Designing a minibinder against a Methanobrevibacter DUF2283 domain-containing protein

Target sequence: MSSGKPLIKNYDYECDALMLKYDGNYDYDYSLELSNDVIVDFDINGIPCAFEFLNASKLFGFDKSSLMNIKKINVSINVTSKLIELSTLIVVLVHNKSVSNRLRNSLANNVNLPELNLAFV

Starting binder sequence: MKNVEEAKKYMDEEIEWRFPGQSSEKAKEIKEIVFEIKNKYIKLLANNDDSAEEFDKKMKEKYKDNVKILRFLKLFFKAFKVYYEKSKK

Modelled complex:
């Protein structure tokens, strides 16, 4: 049984930007930069609802053309009183073989976010 | 100008995807701001590239504390300019 909130993706080849968002309705409130190239959007209840990766080919170590052929994405986000942690798994097809990479990002929790642990698929 | 119309369509679609159906006042306000900036940028670029670059700088300074708007400005002004110049050929 798959566990996690449904996810939809948009890879913009011209911008080399990958954005992932909850595949449902949400009320955007604000964004945090976990790094220069990794942004998380939060809703009005402090729940993460979207994830944006700039310079995605460099971040994930894939050619841009491979990012047009994403097979699987899993996102895990964990927020504690001290830390915000993001783990993003991307699987692409290269010459009929699955190739994967996992990107990890963290930031000290200097905001009043609710503690949570969520997965998106 | 068909280059301008194609670029407008591209940017409108990206804005709608990144700011999905919103009941929150903040999201509606940000979306309106982004559409206004896009409209002004497209007009300046069609008439004078130097004016567009100066406008780009002004908007990035104005919205430097709004992560969502600032990232949109950094991302799409660069891509739009590349797209527009490719379409002229």
């Amino acid at each position: 049984m798959s566990s996690g909130k449904p996810l939809i993706k948009n890879y913009d080849y011209e911008c080399d930007a990958l954005m992932l968002k909850y595949d449902g309705n949400y009320d955007y409130d604000y964004s945090l930069e976990l790094s220069n190239d990794v942004i998380v959007d939060f809703d009005i209840n402090g729940i993460p609802c979207a994830f944006e990766f700039l310079n995605a080919s460099k971040l994930f170590g894939f050619d841009k053309s491979s990012l047009m052929n994403i097979k699987k994405i899993n996102v895990s986000i964990n927020v504690t009183s001290k830390l915000i942690e993001l783990s993003t798994l991307i699987v692409v097809l290269v010459h009929n073989k699955s190739v994967s990479n996992r990107l990890r990002n963290s930031l000290a929790n200097n905001v009043n976010l609710p503690e949570l642990n969520l997965a998106f698929v | 100008m068909k280059n301008v119309e194609e670029a407008k369509k591209y940017m409108d679609e990206e804005i709608e995807w990144r700011f999905p159906g919103q009941s929150s006042e903040k999201a509606k306000e940000i979306k309106e701001i982004v559409f206004e900036i896009k409209n002004k940028y497209i007009k300046l670029l069609a008439n004078n590239d130097d004016s567009a670059e100066e406008f780009d700088k002004k908007m990035k300074e104005k919205y430097k504390d709004n992560v969502k708007i600032l990232r949109f400005l950094k991302l799409f002004f660069k891509a739009f300019k590349v797209y527009y110049e490719k379409s002229k050929k």

The site lies mostly on the target's strands. Ile8, Met19, Ile39 and Leu54 offer nonpolar surface among the acidic Asp12, Glu33, Asp41 and Glu52, and a loop presents Tyr26 and Tyr28. The 89-residue binder faces it with helices 1, 2 and 4 and the loop after helix 1. All structures and outcomes here are computed, and none has been confirmed by experiment.

Each design is built on the current lead, initially the starting binder, and compared with it. Replacements are always in the binder.

1. What does K38A+R71A do? Lys38 in helix 2 has no stable target contact, while Arg71 in helix 4 rests on target Ile39 and Leu54.

Prediction: The modelled interface improves, and this design becomes the current lead. Ala71 still touches Ile39, and Ala38 stays out of contact. A small nonpolar residue may suit this hydrophobic patch better than a long charged one, though neither replacement is tested alone.

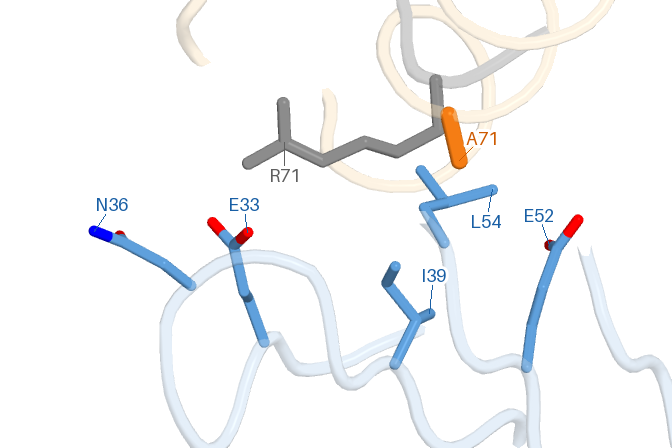
R71A beside target Glu33, Asn36, Ile39, Glu52 and Leu54, with the old side chain gray, the new one orange and target residues blue. The close-ups each come from a single predicted structure, whose polar contacts are dashed; the text counts only contacts that most of the models share.

2. How does F19Y+A27I fare? Phe19 in helix 1 and Ala27 in helix 2 both lie against target Tyr28.

Prediction: It underperforms greatly in silico. Tyr19 keeps its contact but Ile27 does not, and binder Lys26 loses its salt bridge to target Asp29. A branched side chain may be too bulky at position 27, although the added hydroxyl at 19 could contribute.

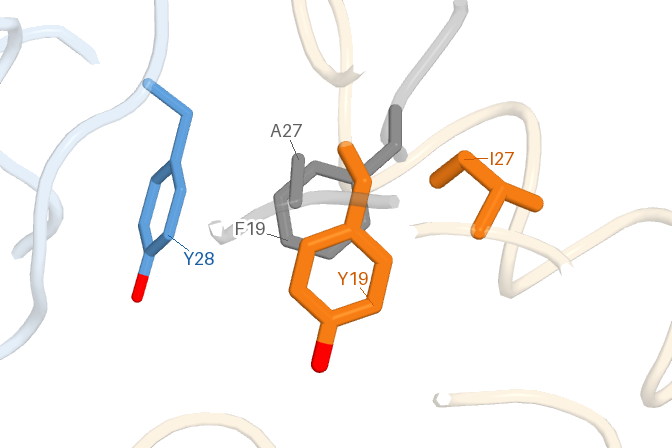
F19Y+A27I with target Tyr28.

3. What follows from I30Y+K68F? Ile30 in helix 2 and Lys68 in helix 4 both touch target Tyr28, and the lysine pairs with target Asp41 and Glu52.

Prediction: The modelled interface deteriorates sharply. Phe68 still meets Tyr28 but cannot form salt bridges, while binder Tyr30 and Ala27 lose contact with that ring. Two new aromatic side chains may crowd the space around it.

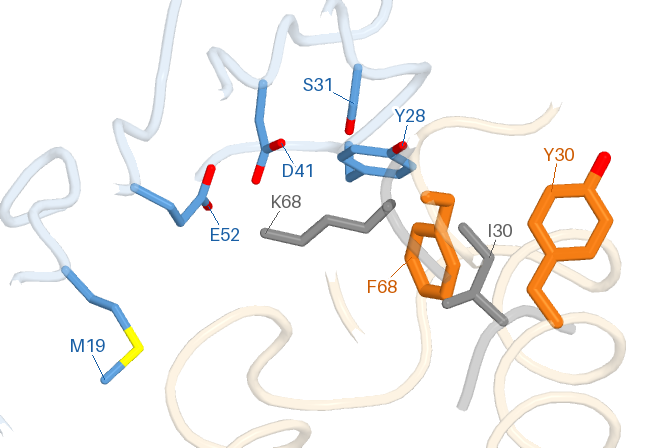
I30Y+K68F near target Tyr28, Asp41 and Glu52.

4. What happens with K26H+K74T+A79L? Lys26 in helix 2 pairs with target Asp29. In helix 4, Lys74 pairs with target Asp37 and touches Leu54, while Ala79 grazes target Cys15.

Prediction: This design underperforms by a wide margin in silico. The binder shifts position, with His26 hydrogen-bonding to Asp29 and touching target Ile44, Leu79 reaching Leu54, and Thr74 out of contact. Helix 1 contacts also rearrange, so the cause is hard to assign.

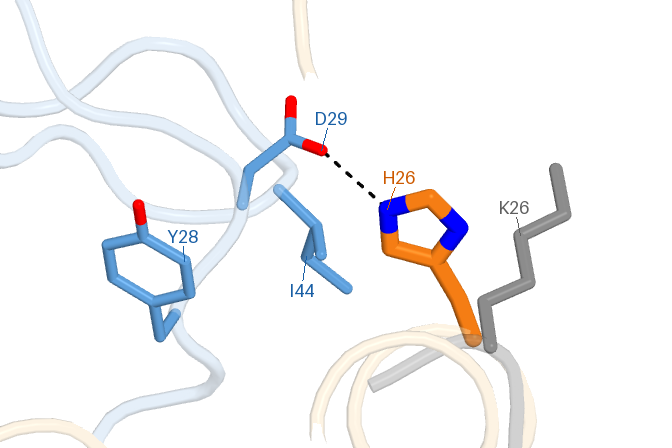
K26H near target Tyr28, Asp29 and Ile44, with the old binder laid onto the new pose.

5. How does F19Y+Q22N+V67T compare? Phe19 touches target Tyr28, loop residue Gln22 brushes target Asp27, and Val67 in helix 4 sits on target Ser31, Leu32, Glu33 and Ile39.

Prediction: A large deterioration of the modelled interface follows. Tyr19 keeps Tyr28, Asn22 has no lasting contact, and Thr67 loses only Leu32. A hydroxyl may be costly in valine's partly nonpolar seat, but these modest contact changes do not explain so large a drop.

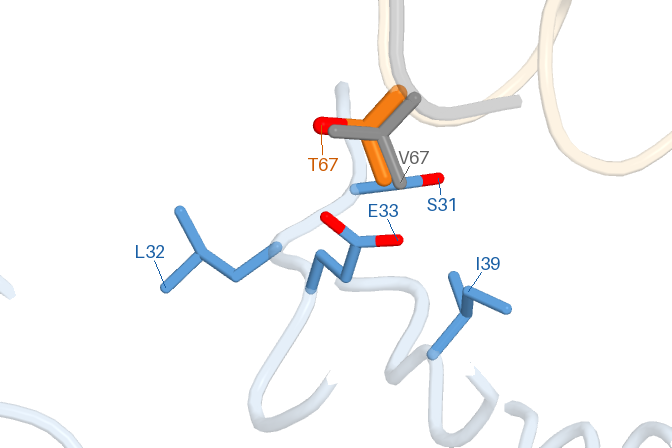
V67T against target Ser31, Leu32, Glu33 and Ile39.

6. What is the effect of S24D+K68R+A79D? Loop residue Ser24 hydrogen-bonds to the backbone of target Tyr28, Lys68 pairs with target Asp41 and Glu52, and Ala79 skims target Cys15.

Prediction: The design underperforms in silico. Arg68 preserves both salt bridges, Asp24 loses the hydrogen bond, and Asp79 touches Cys15 close to target Asp12. Adding negative charge against an acidic surface is a plausible cause.

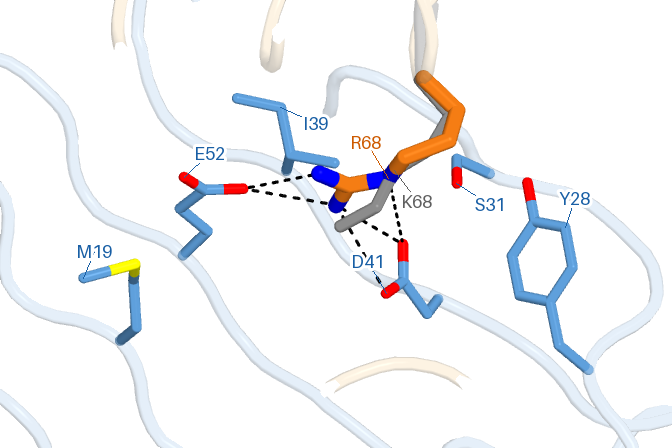
K68R near target Tyr28, Asp41 and Glu52.

7. What does W17F+R18K+S24G bring? In helix 1, Trp17 spans target Ile8, Lys9, Asn10, Met19 and Lys21, while Arg18 touches target Met19 and pairs with Glu52. Ser24 bonds to the target's Tyr28 backbone.

Prediction: The modelled interface deteriorates. Phe17 retains only Asn10, Lys18 turns to target Asp12, and Gly24 just reaches target Asp27. Helix 1 appears to lose its seat on Met19, though the replacements cannot be judged separately.

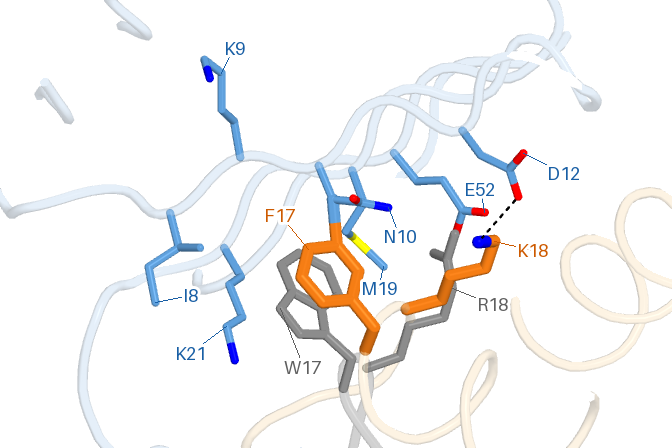
W17F+R18K near target Asn10, Asp12, Met19 and Glu52.

8. How does P20D+S24G+V82I fare? In the loop, Pro20 grazes target Lys21 and Ser24 bonds to the target's Tyr28 backbone. Val82 in helix 4 touches target Glu14.

Prediction: It outperforms the current lead in silico and takes its place. Asp20 makes a backbone hydrogen bond with Lys21, and binder Gly21 and Gln22 gain hydrogen bonds to target Tyr26. Gly24 and Ile82 make only glancing contacts. Removing proline and adding glycine may free the loop to settle along the target.

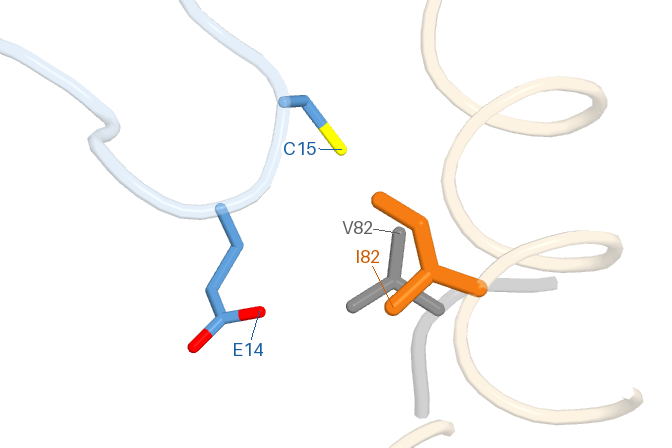
V82I beside target Glu14 and Cys15.

9. What happens with I30R+K68A? Both original residues touch target Tyr28, and Lys68 pairs with target Asp41.

Prediction: The modelled interface deteriorates severely. Arg30 takes over the Asp41 salt bridge and hydrogen-bonds to target Tyr28 and Ser31, while Ala68 hardly reaches either. The new polar bonds may not repay the cost of burying a charge where isoleucine sat, although the shortened residue 68 could also matter.

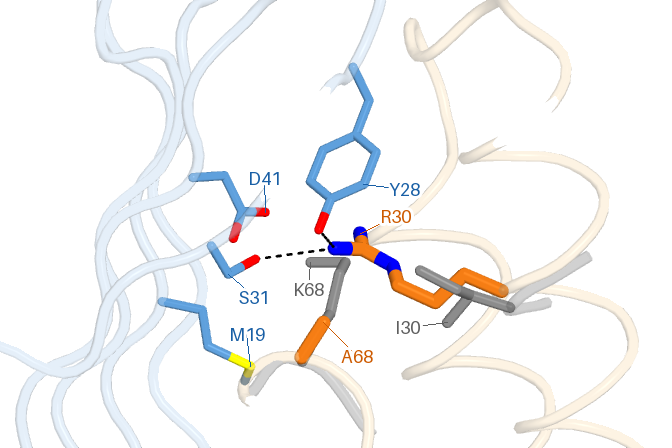
I30R+K68A near target Met19, Tyr28, Ser31 and Asp41.

10. How does W17F+R18K+S23N compare? Trp17 and Arg18 share target Met19, with Arg18 also pairing with target Glu52. Loop residue Ser23 bonds backbone to backbone with target Tyr26.

Prediction: It underperforms in silico. Phe17 keeps most of tryptophan's contacts, and Asn23 adds a backbone bond to target Tyr28. Lys18 stays on Met19 but loses Glu52, suggesting that arginine's longer reach and broad charged group matter here.

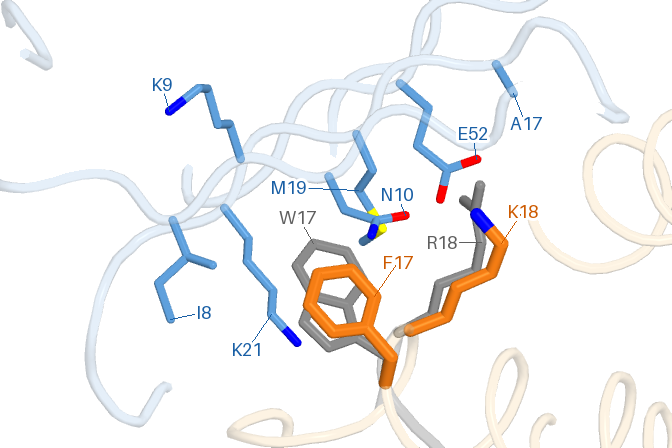
W17F+R18K near target Ile8, Asn10, Met19, Lys21 and Glu52.

11. What does Y10T+Q22V do? Tyr10 in helix 1 hydrogen-bonds to target Asp12 and touches Cys15. Gln22 hydrogen-bonds to target Tyr26 and lies against both it and Tyr28.

Prediction: The modelled interface improves, making this the current lead. Thr10 scarcely reaches Asp12, while Val22 keeps both tyrosines without the hydrogen bond. Binder Gly24 gains a backbone bond to target Asp27, and binder Lys26 meets Tyr28. A compact nonpolar residue may fit the rings better, though Y10T could share the credit.

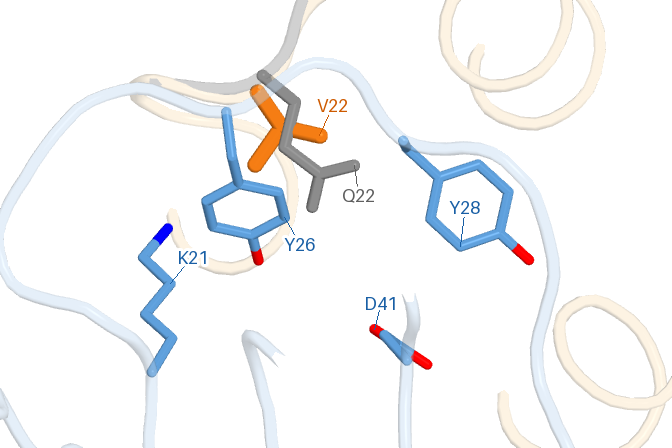
Q22V near target Lys21, Tyr26, Tyr28 and Asp41.

12. What follows from R18L+I82A? Arg18 touches target Met19 and pairs with Glu52, while Ile82 brushes target Glu14 and Cys15.

Prediction: This design underperforms in silico. Leu18 keeps Met19 and makes a backbone bond with target Lys21, and Ala82 touches target Glu14. The Glu52 salt bridge is gone, as in both Lys18 designs, which suggests that nonpolar contact alone is insufficient at position 18.

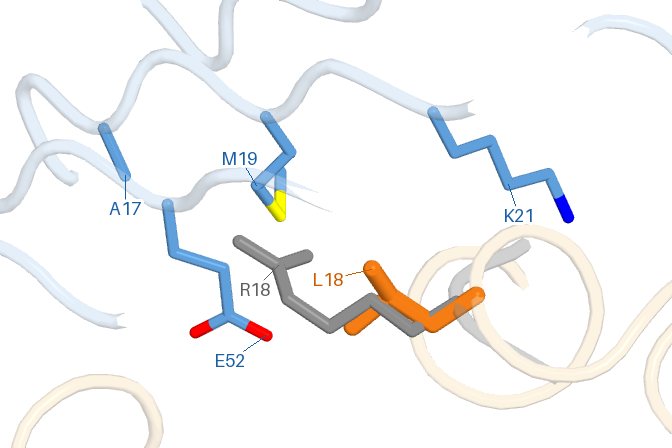
R18L near target Ala17, Met19, Lys21 and Glu52.

13. How does K68L+Y84K fare? Lys68 lies against target Tyr28 and pairs with Asp41 and Glu52. Tyr84 in helix 4 has no stable target contact.

Prediction: The modelled interface holds about level, and the current lead stays. Leu68 keeps Tyr28, and Lys84 remains out of contact. Binder Arg18 now pairs with Asp41, perhaps offsetting the lost salt bridges.

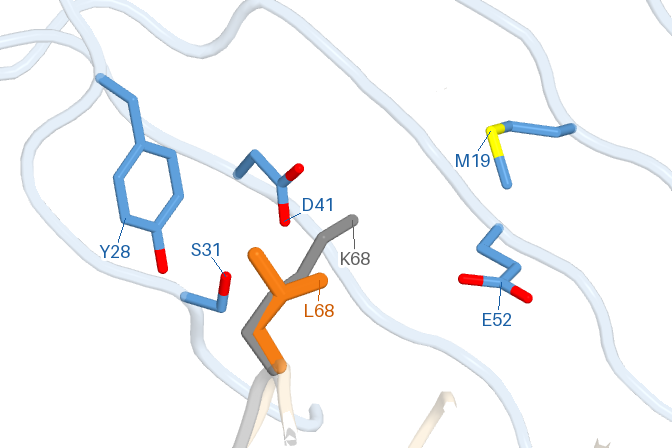
K68L near target Tyr28, Asp41 and Glu52.

14. What about N3Q+K68L? Asn3 in helix 1 makes no lasting contact, and Lys68 again starts beside target Tyr28, Asp41 and Glu52.

Prediction: It roughly matches the current lead in silico and is not kept. Gln3 stays off the target, Leu68 touches Tyr28, and binder Arg18 again picks up Asp41. The repeat suggests that the charge at 68 is dispensable in this binder.

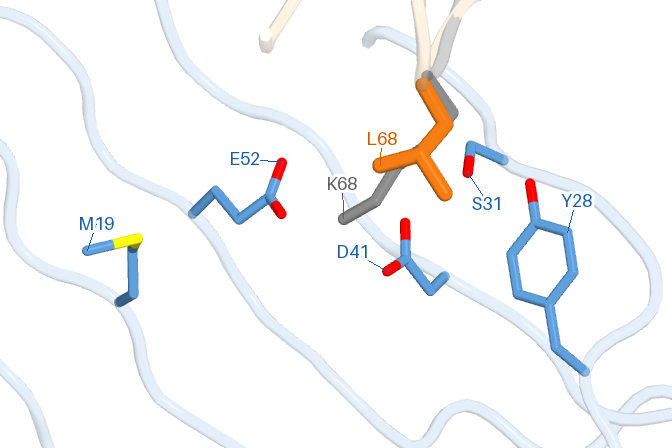
K68L with target Met19, Tyr28, Ser31, Asp41 and Glu52.

15. What is the effect of V22I+A27E+K86F? Val22 touches target Tyr26 and Tyr28, Ala27 rests on the latter, and Lys86 in helix 4 pairs with target Glu14.

Prediction: The design underperforms heavily in silico. Ile22 keeps both tyrosines, but Glu27 only grazes Tyr28 and Phe86 has no stable contact. Like A27I, this hints that position 27 needs a small residue, although the lost salt bridge may also count.

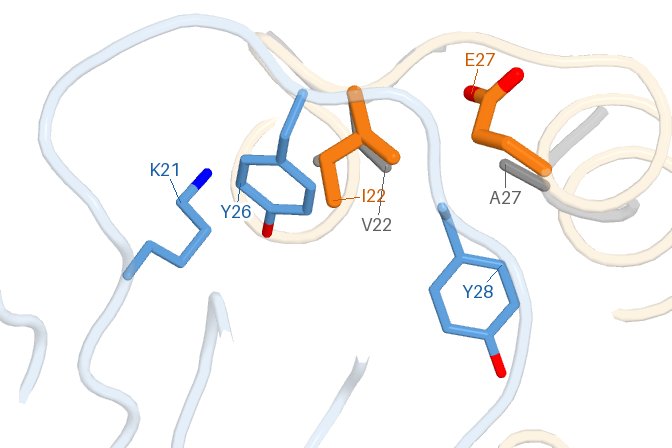
V22I+A27E near target Lys21, Tyr26 and Tyr28.

16. How does W17F+K74N compare? Trp17 covers target Ile8, Lys9, Asn10, Met19 and Lys21. Lys74 pairs with target Glu33 and Asp37, hydrogen-bonds to Asn36 and touches Leu54.

Prediction: The result is about even in silico, so the current lead remains. Phe17 reproduces tryptophan's contacts, while Asn74 keeps only Leu54. With binder Arg18 present, the smaller ring seems sufficient, pointing to R18K as the likelier liability in designs 7 and 10.

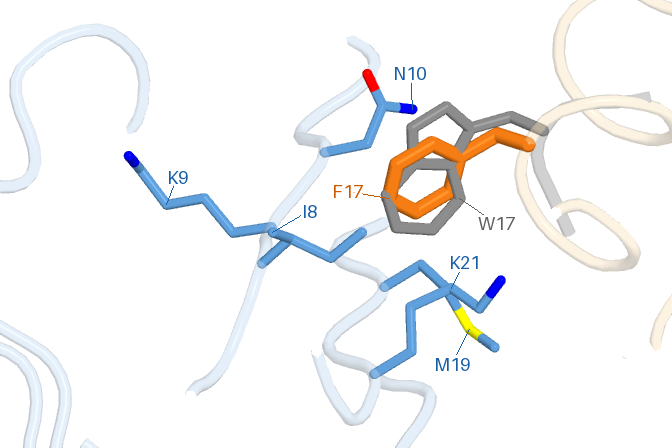
W17F against target Ile8, Lys9, Asn10, Met19 and Lys21.

17. What happens with E14L+K68I? Binder Glu14 in helix 1 sits against the like-charged target Asp12, and Lys68 meets target Tyr28, Asp41 and Glu52.

Prediction: The modelled interface is about as good as before, and neither replacement is kept. Leu14 touches target Asp12 and Met19, Ile68 keeps Tyr28, and binder Arg18 trades Met19 for Asp41. Removing the apparent repulsion brings no net gain, for reasons the contacts leave unclear.

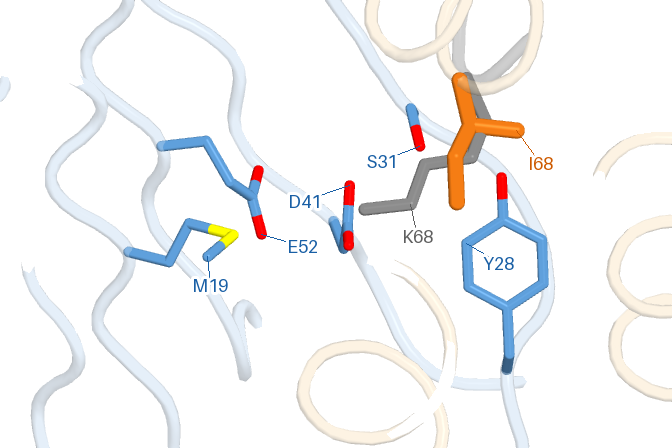
K68I near target Tyr28, Asp41 and Glu52.

18. What does W17E+F19E do? Trp17 covers the target's strand surface around Ile8 and Met19, while Phe19 now lightly touches target Lys21.

Prediction: The modelled interface deteriorates steeply. Neither glutamate holds a target contact, and binder Val22 loses target Tyr28. The likely cause is the loss of broad aromatic packing, perhaps compounded by negative charges facing an acidic target.

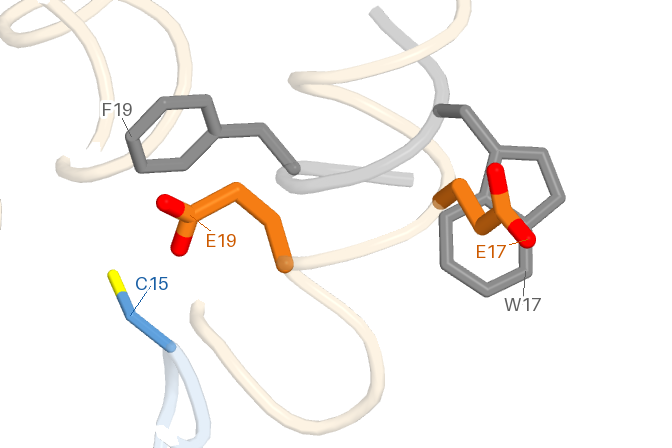
W17E+F19E with target Cys15, the old binder laid onto the new pose.

19. How does E14D+L75W fare? Binder Glu14 lies against target Asp12, and Leu75 in helix 4 touches target Cys15.

Prediction: It underperforms in silico. Asp14 loses its packing but stays near the charge of Asp12, while Trp75 keeps Cys15 and hydrogen-bonds to Asp12. The shorter acid may retain repulsion without useful contact, or the large ring may fit poorly.

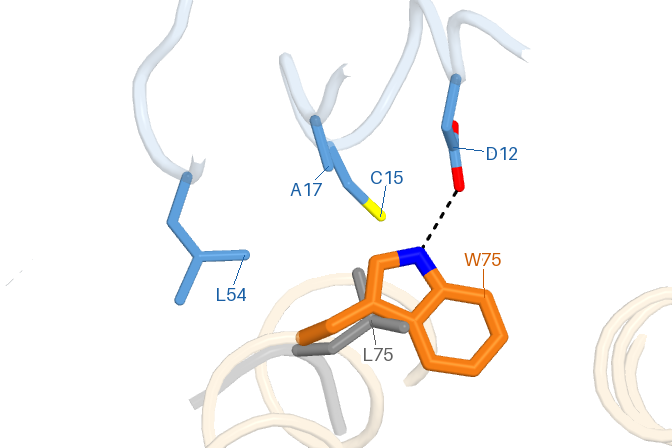
L75W near target Asp12, Cys15, Ala17 and Leu54.

The best design overall is design 11, which carries Y10T+P20D+Q22V+S24G+K38A+R71A+V82I. It far outperforms the starting binder in silico, and its interface is predicted with confidence.

Final binder sequence: MKNVEEAKKTMDEEIEWRFDGVSGEKAKEIKEIVFEIANKYIKLLANNDDSAEEFDKKMKEKYKDNVKILAFLKLFFKAFKIYYEKSKK

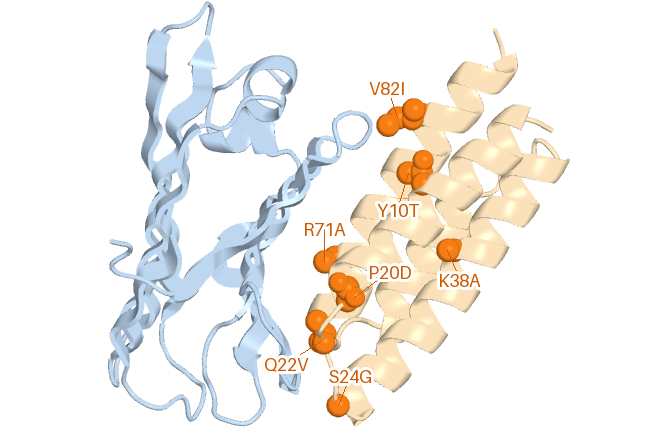
The whole final complex, with the target pale blue, the binder pale orange and side chains that differ from the start as orange spheres.

The predictions favor an aromatic residue at binder position 17, tryptophan or phenylalanine, lying across the target's strands around Ile8 and Met19. Beside it they favor Arg18, within reach of target Glu52 or Asp41. The preferred loop, with Asp20, Val22 and Gly24, makes backbone hydrogen bonds along target Tyr26 to Tyr28 and sets a nonpolar side chain against both rings. On helix 2, small Ala27 and aliphatic Ile30 complete the packing around target Tyr28.

On helix 4, the predictions favor compact, nonpolar Val67 and Ala71 over target Ile39, and Leu75 against target Cys15. Binder Lys68, Lys74 and Lys86 complement the target's acids, though leucine or isoleucine serves about as well at 68, and asparagine is tolerated at 74.

They disfavor designs with bulk or charge at 27 or 30, acids at 17 and 19 or at 24 and 79, or lysine or leucine in place of Arg18. Every design that replaces Phe19 also falls far behind. Because replacements always come in groups, these preferences for individual positions remain inferences.